# Redesigning a minibinder against a rubrerythrin protein

The target was a rubrerythrin rubredoxin-like domain-containing protein from Holdemania: MLKKCEVCGLILDSELIQDRCPKCQADASRFRTLSREETEKVTRSHLTNSLLTELAAAAEHQVRLAEKGIADQLDPGCIQTFELALRQAVLLRQMIRAEIAIHTGKEKW

The starting design was an 83-residue minibinder: GLSRKSKELFQKLYLRLIEERKKAASNGKPISYDTFKNVLKELSKVDPKLAKRLSEVLLNKKNKNGDKKFETFQQFYILYYLN

In silico complex, binder last:
Amino acid sequence: MLKKCEVCGLILDSELIQDRCPKCQADASRFRTLSREETEKVTRSHLTNSLLTELAAAAEHQVRLAEKGIADQLDPGCIQTFELALRQAVLLRQMIRAEIAIHTGKEKW
Amino acid sequence: GLSRKSKELFQKLYLRLIEERKKAASNGKPISYDTFKNVLKELSKVDPKLAKRLSEVLLNKKNKNGDKKFETFQQFYILYYLN
């Protein structure tokens, strides 16, 4: 069953809770059990949130590749390609950050 | 927040865990304890406080559900990524 830390909002399966919240160190007694409705929202969103985090990591990797490509300075065409890749990855990263922030702020996560 | 060095390492380790989960899933298995142990060993070299807190969940031998442990790591990653 899912529980939520009332202090920091971390949602954790009760099987993984020991003495304290692993994020904020609050006592385990501060965890409350999610309702059926709350549990369904978290469970329903799990795949999308997992894909968003994976996509965020891919975007960060694209940023690193683009930065290296720009720094290599081979020719203007390659530089333009890496500059485009950089702008696309930065925009994507910001969109993903906004979606994840909405999810965590609305307790959908 | 985390330092820039800690954030970069955390992301690199997260990508490694994603790959290890995919490999384990293709074999019908959860991500392994040793994978978490190795990742947390690397993390402790840069951010021992974060590594200690994650270890309390991920290296708990009483719980063998690797997929739930991966979800916990992911949630920590998200919380620090947003900072």

The binder's first helix lay against a target helix bearing T53, E54, A57 and E60. Its third helix met the target around L16, Q18 and P22, while its fourth helix and tail reached across target L10, H46, W109 and I100. All structures and binding changes here came from computational prediction, and none was measured. Each mutant was built on the current lead, the best design up to that point, and compared with it.

1. E56A removed a third-helix glutamate whose backbone hydrogen-bonded to target Q18. The prediction hardly moved, and the starting design remained the lead. Alanine kept the bond, which needs no particular side chain, so the glutamate probably contributed little.

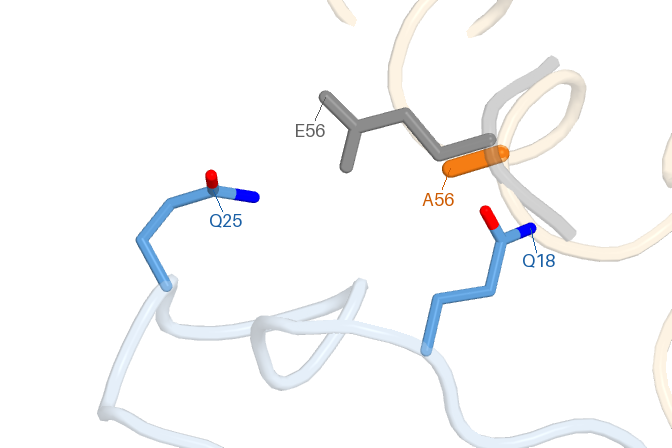
E56A near target Q18 and Q25, with the old side chain gray, the new one orange and target residues blue. The close-ups each come from a single predicted structure, whose polar contacts are dashed; some don't hold up in repeat predictions, and the text doesn't count them.

2. E71P/Q74S/L79F altered the fourth helix, where E71 hydrogen-bonded to target H46, Q74 bonded to target S50 and T53, and L79 touched target K23. The mutant underperformed in silico and was dropped. It could not be placed reliably on the target. Proline may have disturbed the helix, but the three effects could not be separated.

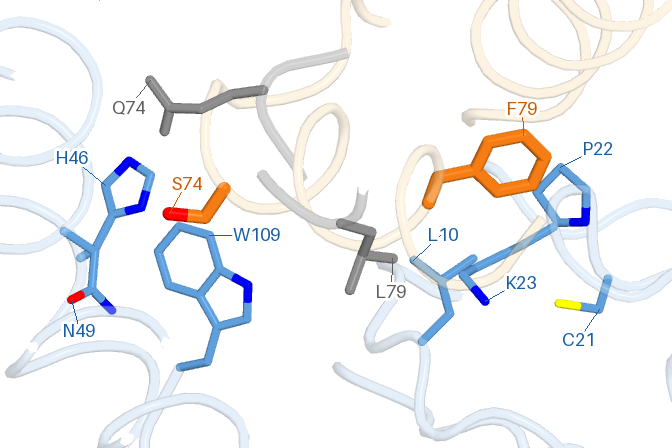
Q74S and L79F, overlaid on the earlier design's pose, near target K23, H46 and W109.

3. Q75R replaced a fourth-helix glutamine that rested against target L10. The modelled interaction got stronger, making this the current lead. Arginine lay against target I11 and W109 and hydrogen-bonded to the latter's backbone. Its long reach and hydrogen-bond donors probably suited the backbone carbonyls there.

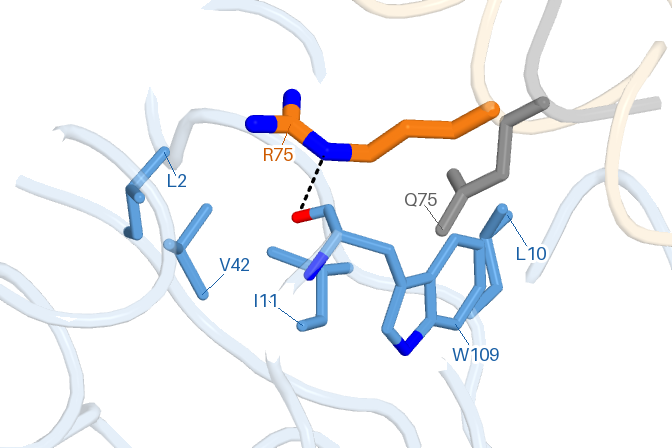
Q75R among target L10, I11 and W109.

4. E56T revisited the glutamate whose backbone bonded to target Q18. It came out level in the prediction and was not kept. The bond survived again, consistent with a contact indifferent to the side chain.

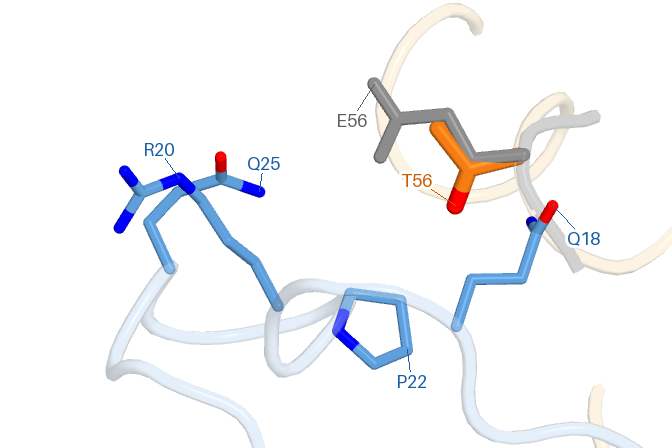
E56T beside target Q18, R20 and P22.

5. V57L/Q74H changed a third-helix valine touching target L16 and P22, along with the glutamine then bonded to target H46 and S50. This was a poorer predicted binder, so the lead stood. Leucine kept the valine's partners, while histidine touched target H46 and N49 without those hydrogen bonds. Their loss may explain the result, though the bulkier leucine could also have mattered.

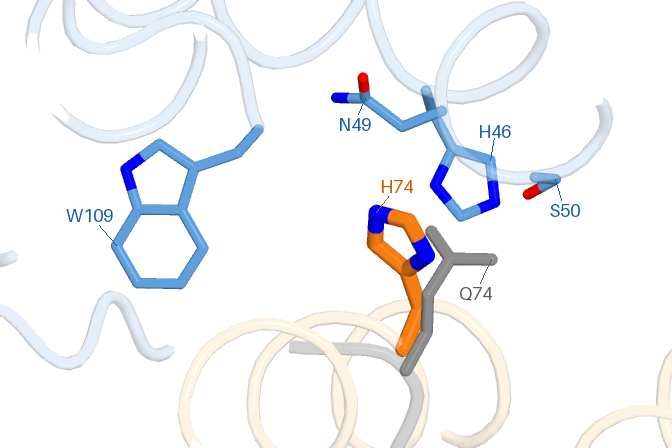
Q74H with target H46, N49 and S50.

6. E56K/E71Y replaced two glutamates, the first bonded through its backbone to target Q18 and the second lying against target H46. The pair came out ahead in the prediction and was carried forward. Tyrosine stayed against H46, whereas lysine only grazed Q18. The contacts offered no clear explanation, although shedding negative charge near an acidic target surface may have helped.

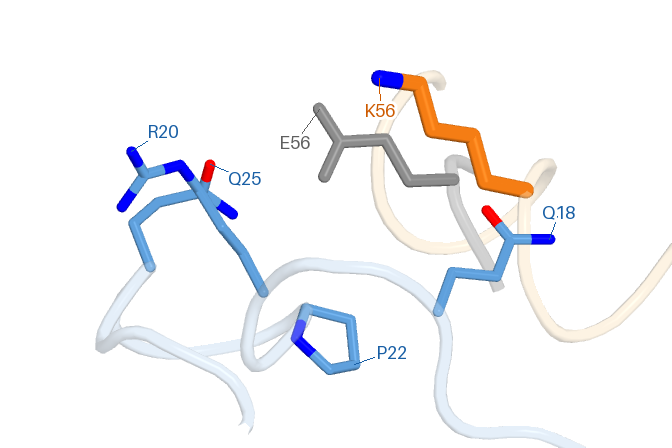
E56K near target Q18, P22 and Q25.

7. Y14W enlarged a first-helix aromatic residue that touched and hydrogen-bonded to target T53. It outperformed the current lead in silico and took its place. Tryptophan also bonded to T53, and binder Q74 and R75 gained bonds to the backbones of target H46 and W109, respectively, though Q74 lost its bond to target S50. The larger ring may have helped seat the fourth helix.

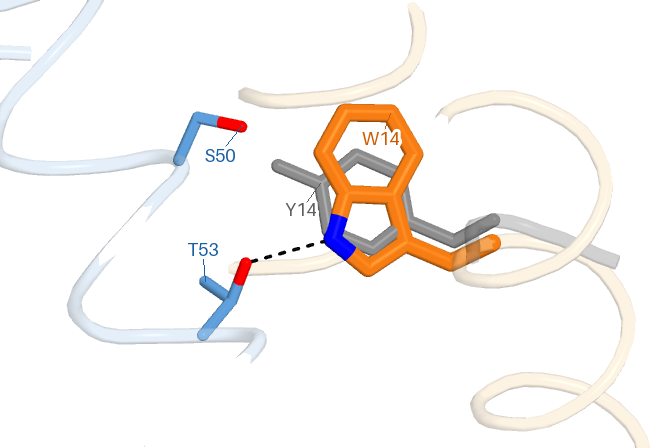
Y14W beside target S50 and T53.

8. K22R exchanged a first-helix lysine that formed a salt bridge with target E54. The result was a better predicted binder and became the lead. Arginine kept the bridge, and binder E19 no longer sat close to the like-charged E54. Relief of that repulsion was a plausible reason.

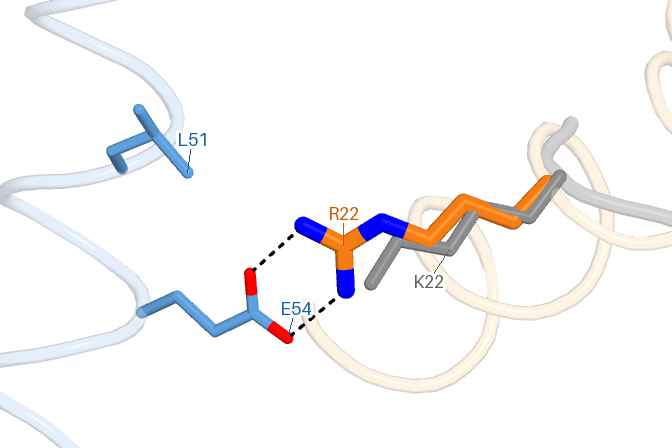
K22R with target L51 and E54.

9. R53I/L82F/N83Q changed the third helix and tail. Binder R53 bonded to the backbone of target K23 and touched Q25; binder L82 contacted target R97, I100, A101 and T104; and binder N83 just brushed R97. The modelled interaction strengthened, and all three replacements were kept. Isoleucine settled against target P22, phenylalanine met target A56, R97 and I100, and glutamine had no lasting partner. Binder Q11 and Y81 also gained hydrogen bonds to target E60. Either the nonpolar packing or those bonds could have helped.

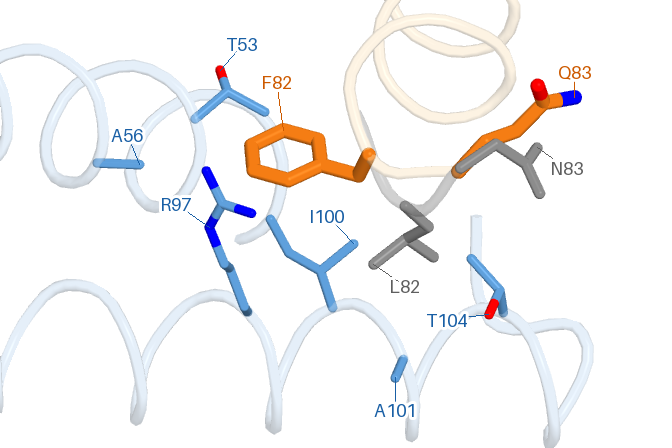
L82F and N83Q near target A56, R97 and I100.

10. E8K/I18L/F76L combined two first-helix replacements with one in the fourth. Binder E8 had no stable contact, I18 touched target E54, and F76 lay against target L10 and P22. The mutant came out behind in the prediction and was set aside. K8 remained unengaged and L18 still met E54, but L76 lost P22, suggesting that leucine was too small to span the patch.

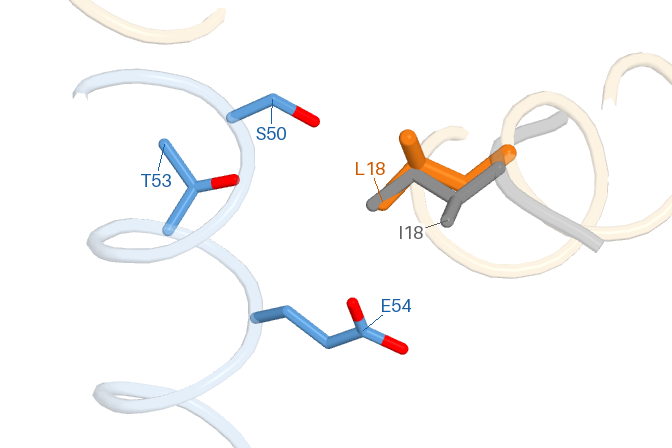
I18L beside target S50, T53 and E54.

11. R75E reversed the charge of the arginine that lay against target I11 and W109 and bonded to both backbones. The modelled interaction became much weaker, and the lead was unchanged. No dependable bound arrangement emerged. Glutamate's charged side chain cannot donate hydrogen bonds to carbonyls, and it may also have been repelled by acidic target residues such as D13.

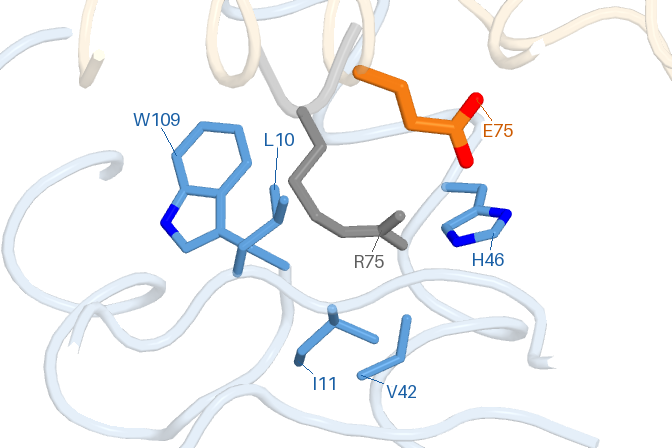
R75E with target I11, H46 and W109.

12. F76L, this time alone, shrank the residue spanning target L10 and P22. It underperformed in silico, so phenylalanine stayed. Leucine again held L10 but lost P22, and a new contact between binder Y80 and target K23 did not make up the difference. The ring's broader reach probably mattered.

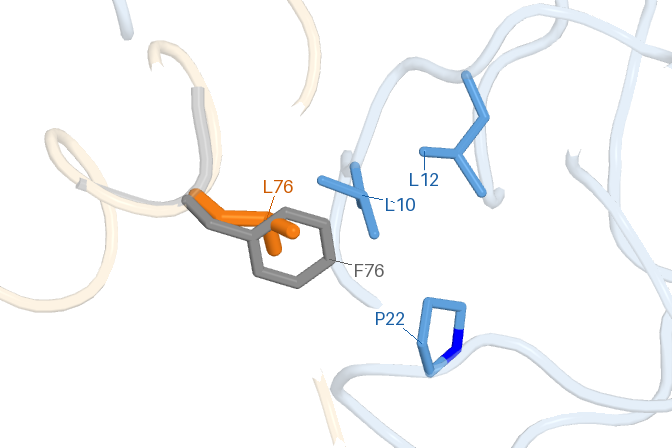
F76L near target L10, L12 and P22.

13. R75Q/L79S replaced the arginine bonded to target I11 and W109 and the leucine touching target K23 and W109. This made a poorer predicted binder, and neither replacement was kept. Glutamine retained the bonds to both backbones, while serine hydrogen-bonded to K23 and still touched W109. With the partners preserved, the cost may have lain in losing arginine's charge, leucine's nonpolar bulk, or both.

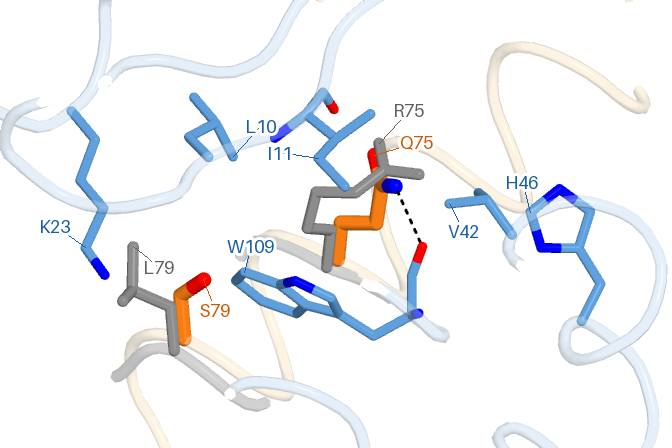
R75Q and L79S among target I11, K23 and W109.

14. I78N put a polar amide in place of a fourth-helix isoleucine nestled against target N49, T53 and W109. It fell far behind in the prediction and was discarded. Asparagine left those partners for target I100, binder R75 lost its bond to W109, and binder F76 lost target P22. Isoleucine seemed to be a hydrophobic anchor that also positioned its neighbours.

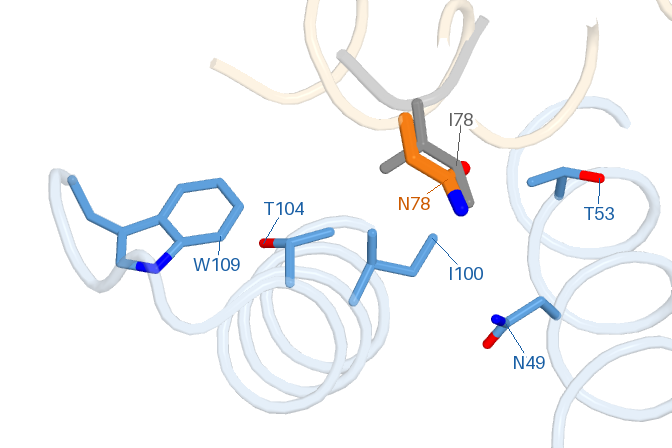
I78N with target N49, T53, I100 and W109.

15. F82L restored the original tail residue where phenylalanine touched target A56, R97 and I100. The modelled interaction was essentially unchanged, and the lead kept F82. Leucine contacted target R97, I100, A101 and T104 and regained a backbone hydrogen bond to R97. Either hydrophobic residue apparently served, suggesting that mutant 9 owed more to its other replacements.

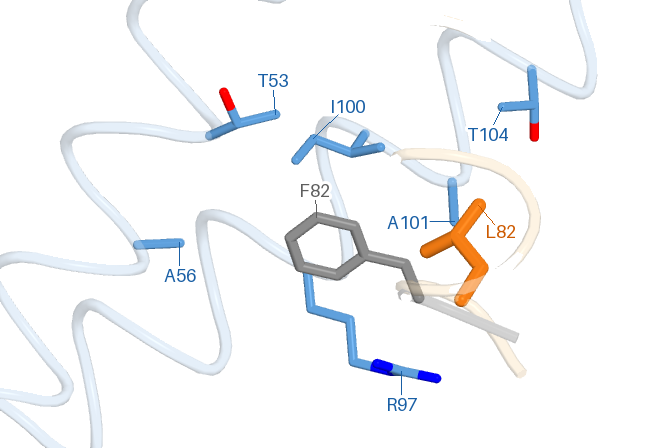
F82L near target A56, R97, I100 and T104.

16. R75F put an aromatic ring in place of the arginine bonded to the backbones of target I11 and W109. It underperformed by a wide margin in silico, and arginine was retained. Phenylalanine touched target L10 and W109 but made neither bond. Nonpolar bulk seemed a poor substitute for a charged hydrogen-bond donor here.

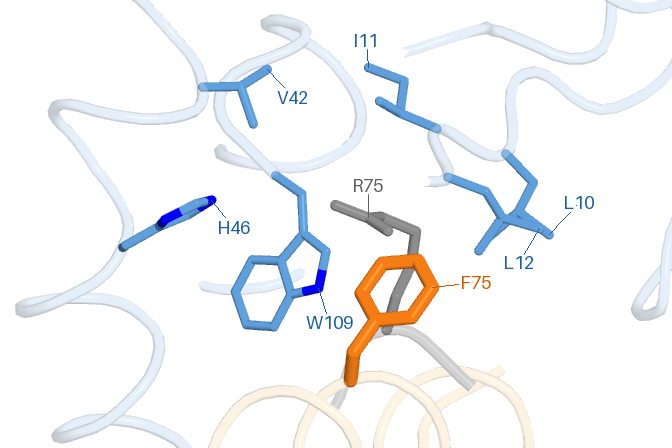
R75F among target L10, I11 and W109.

17. I18L/I53R/F76L changed the binder's I18, which touched target E54, its I53, which touched target P22, and its F76, which spanned target L10 and P22. This was a far poorer predicted binder and was not adopted. L18 kept its partner, R53 bonded to the backbones of target P22 and K23, and L76 again lost P22. Binder R75 also lost its bond to target W109. The drop exceeded that of mutant 10, which shared both leucines, hinting that isoleucine suited binder position 53 better despite arginine's extra bonds.

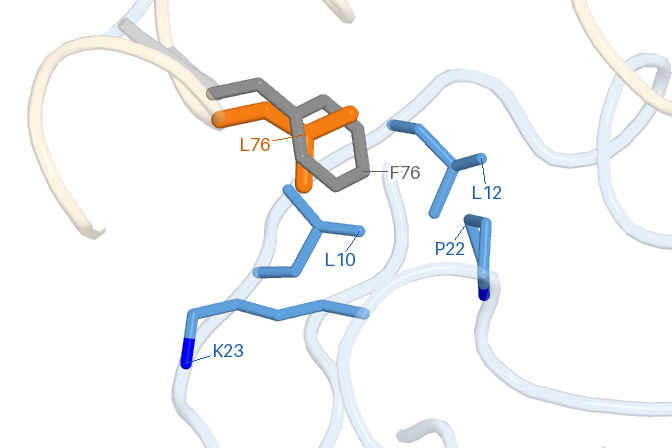
F76L beside target L10, P22 and K23.

The best design overall was mutant 9, carrying Y14W/K22R/R53I/E56K/E71Y/Q75R/L82F/N83Q. It came out far ahead of the start in the prediction, with a confidently modelled interface.

Its sequence was: GLSRKSKELFQKLWLRLIEERRKAASNGKPISYDTFKNVLKELSKVDPKLAKILSKVLLNKKNKNGDKKFYTFQRFYILYYFQ

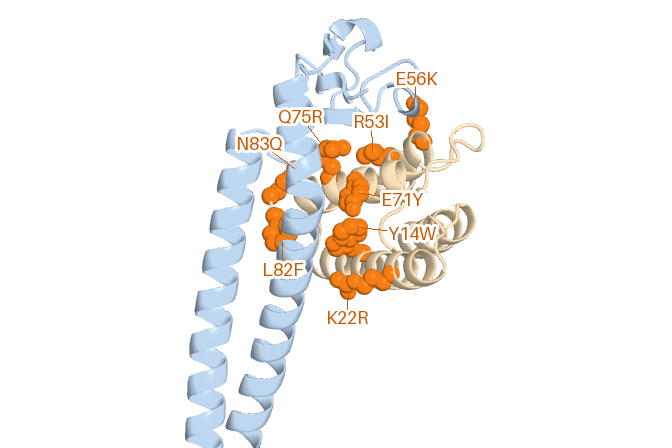
The final complex, with the target pale blue, the binder pale orange and side chains that differ from the start as orange spheres.

Against this target, the predictions favored an interface built around the binder's fourth helix. They preferred arginine at 75 to bond to the backbones of target I11 and W109, hydrophobic isoleucine at 78 against target N49, T53 and W109, and phenylalanine at 76 to span target L10 and P22. On the first helix, they favored tryptophan at 14 beside target T53 and arginine at 22 opposite target E54. Support for binder I53, Y71, Q74 and L79 was less direct, since those positions changed only in combinations. Binder position 56 tolerated varied side chains, and 82 accepted leucine or phenylalanine.

The predictions argued most strongly against glutamate or phenylalanine at binder position 75 and a polar asparagine at 78, and also against trimming 76 to leucine.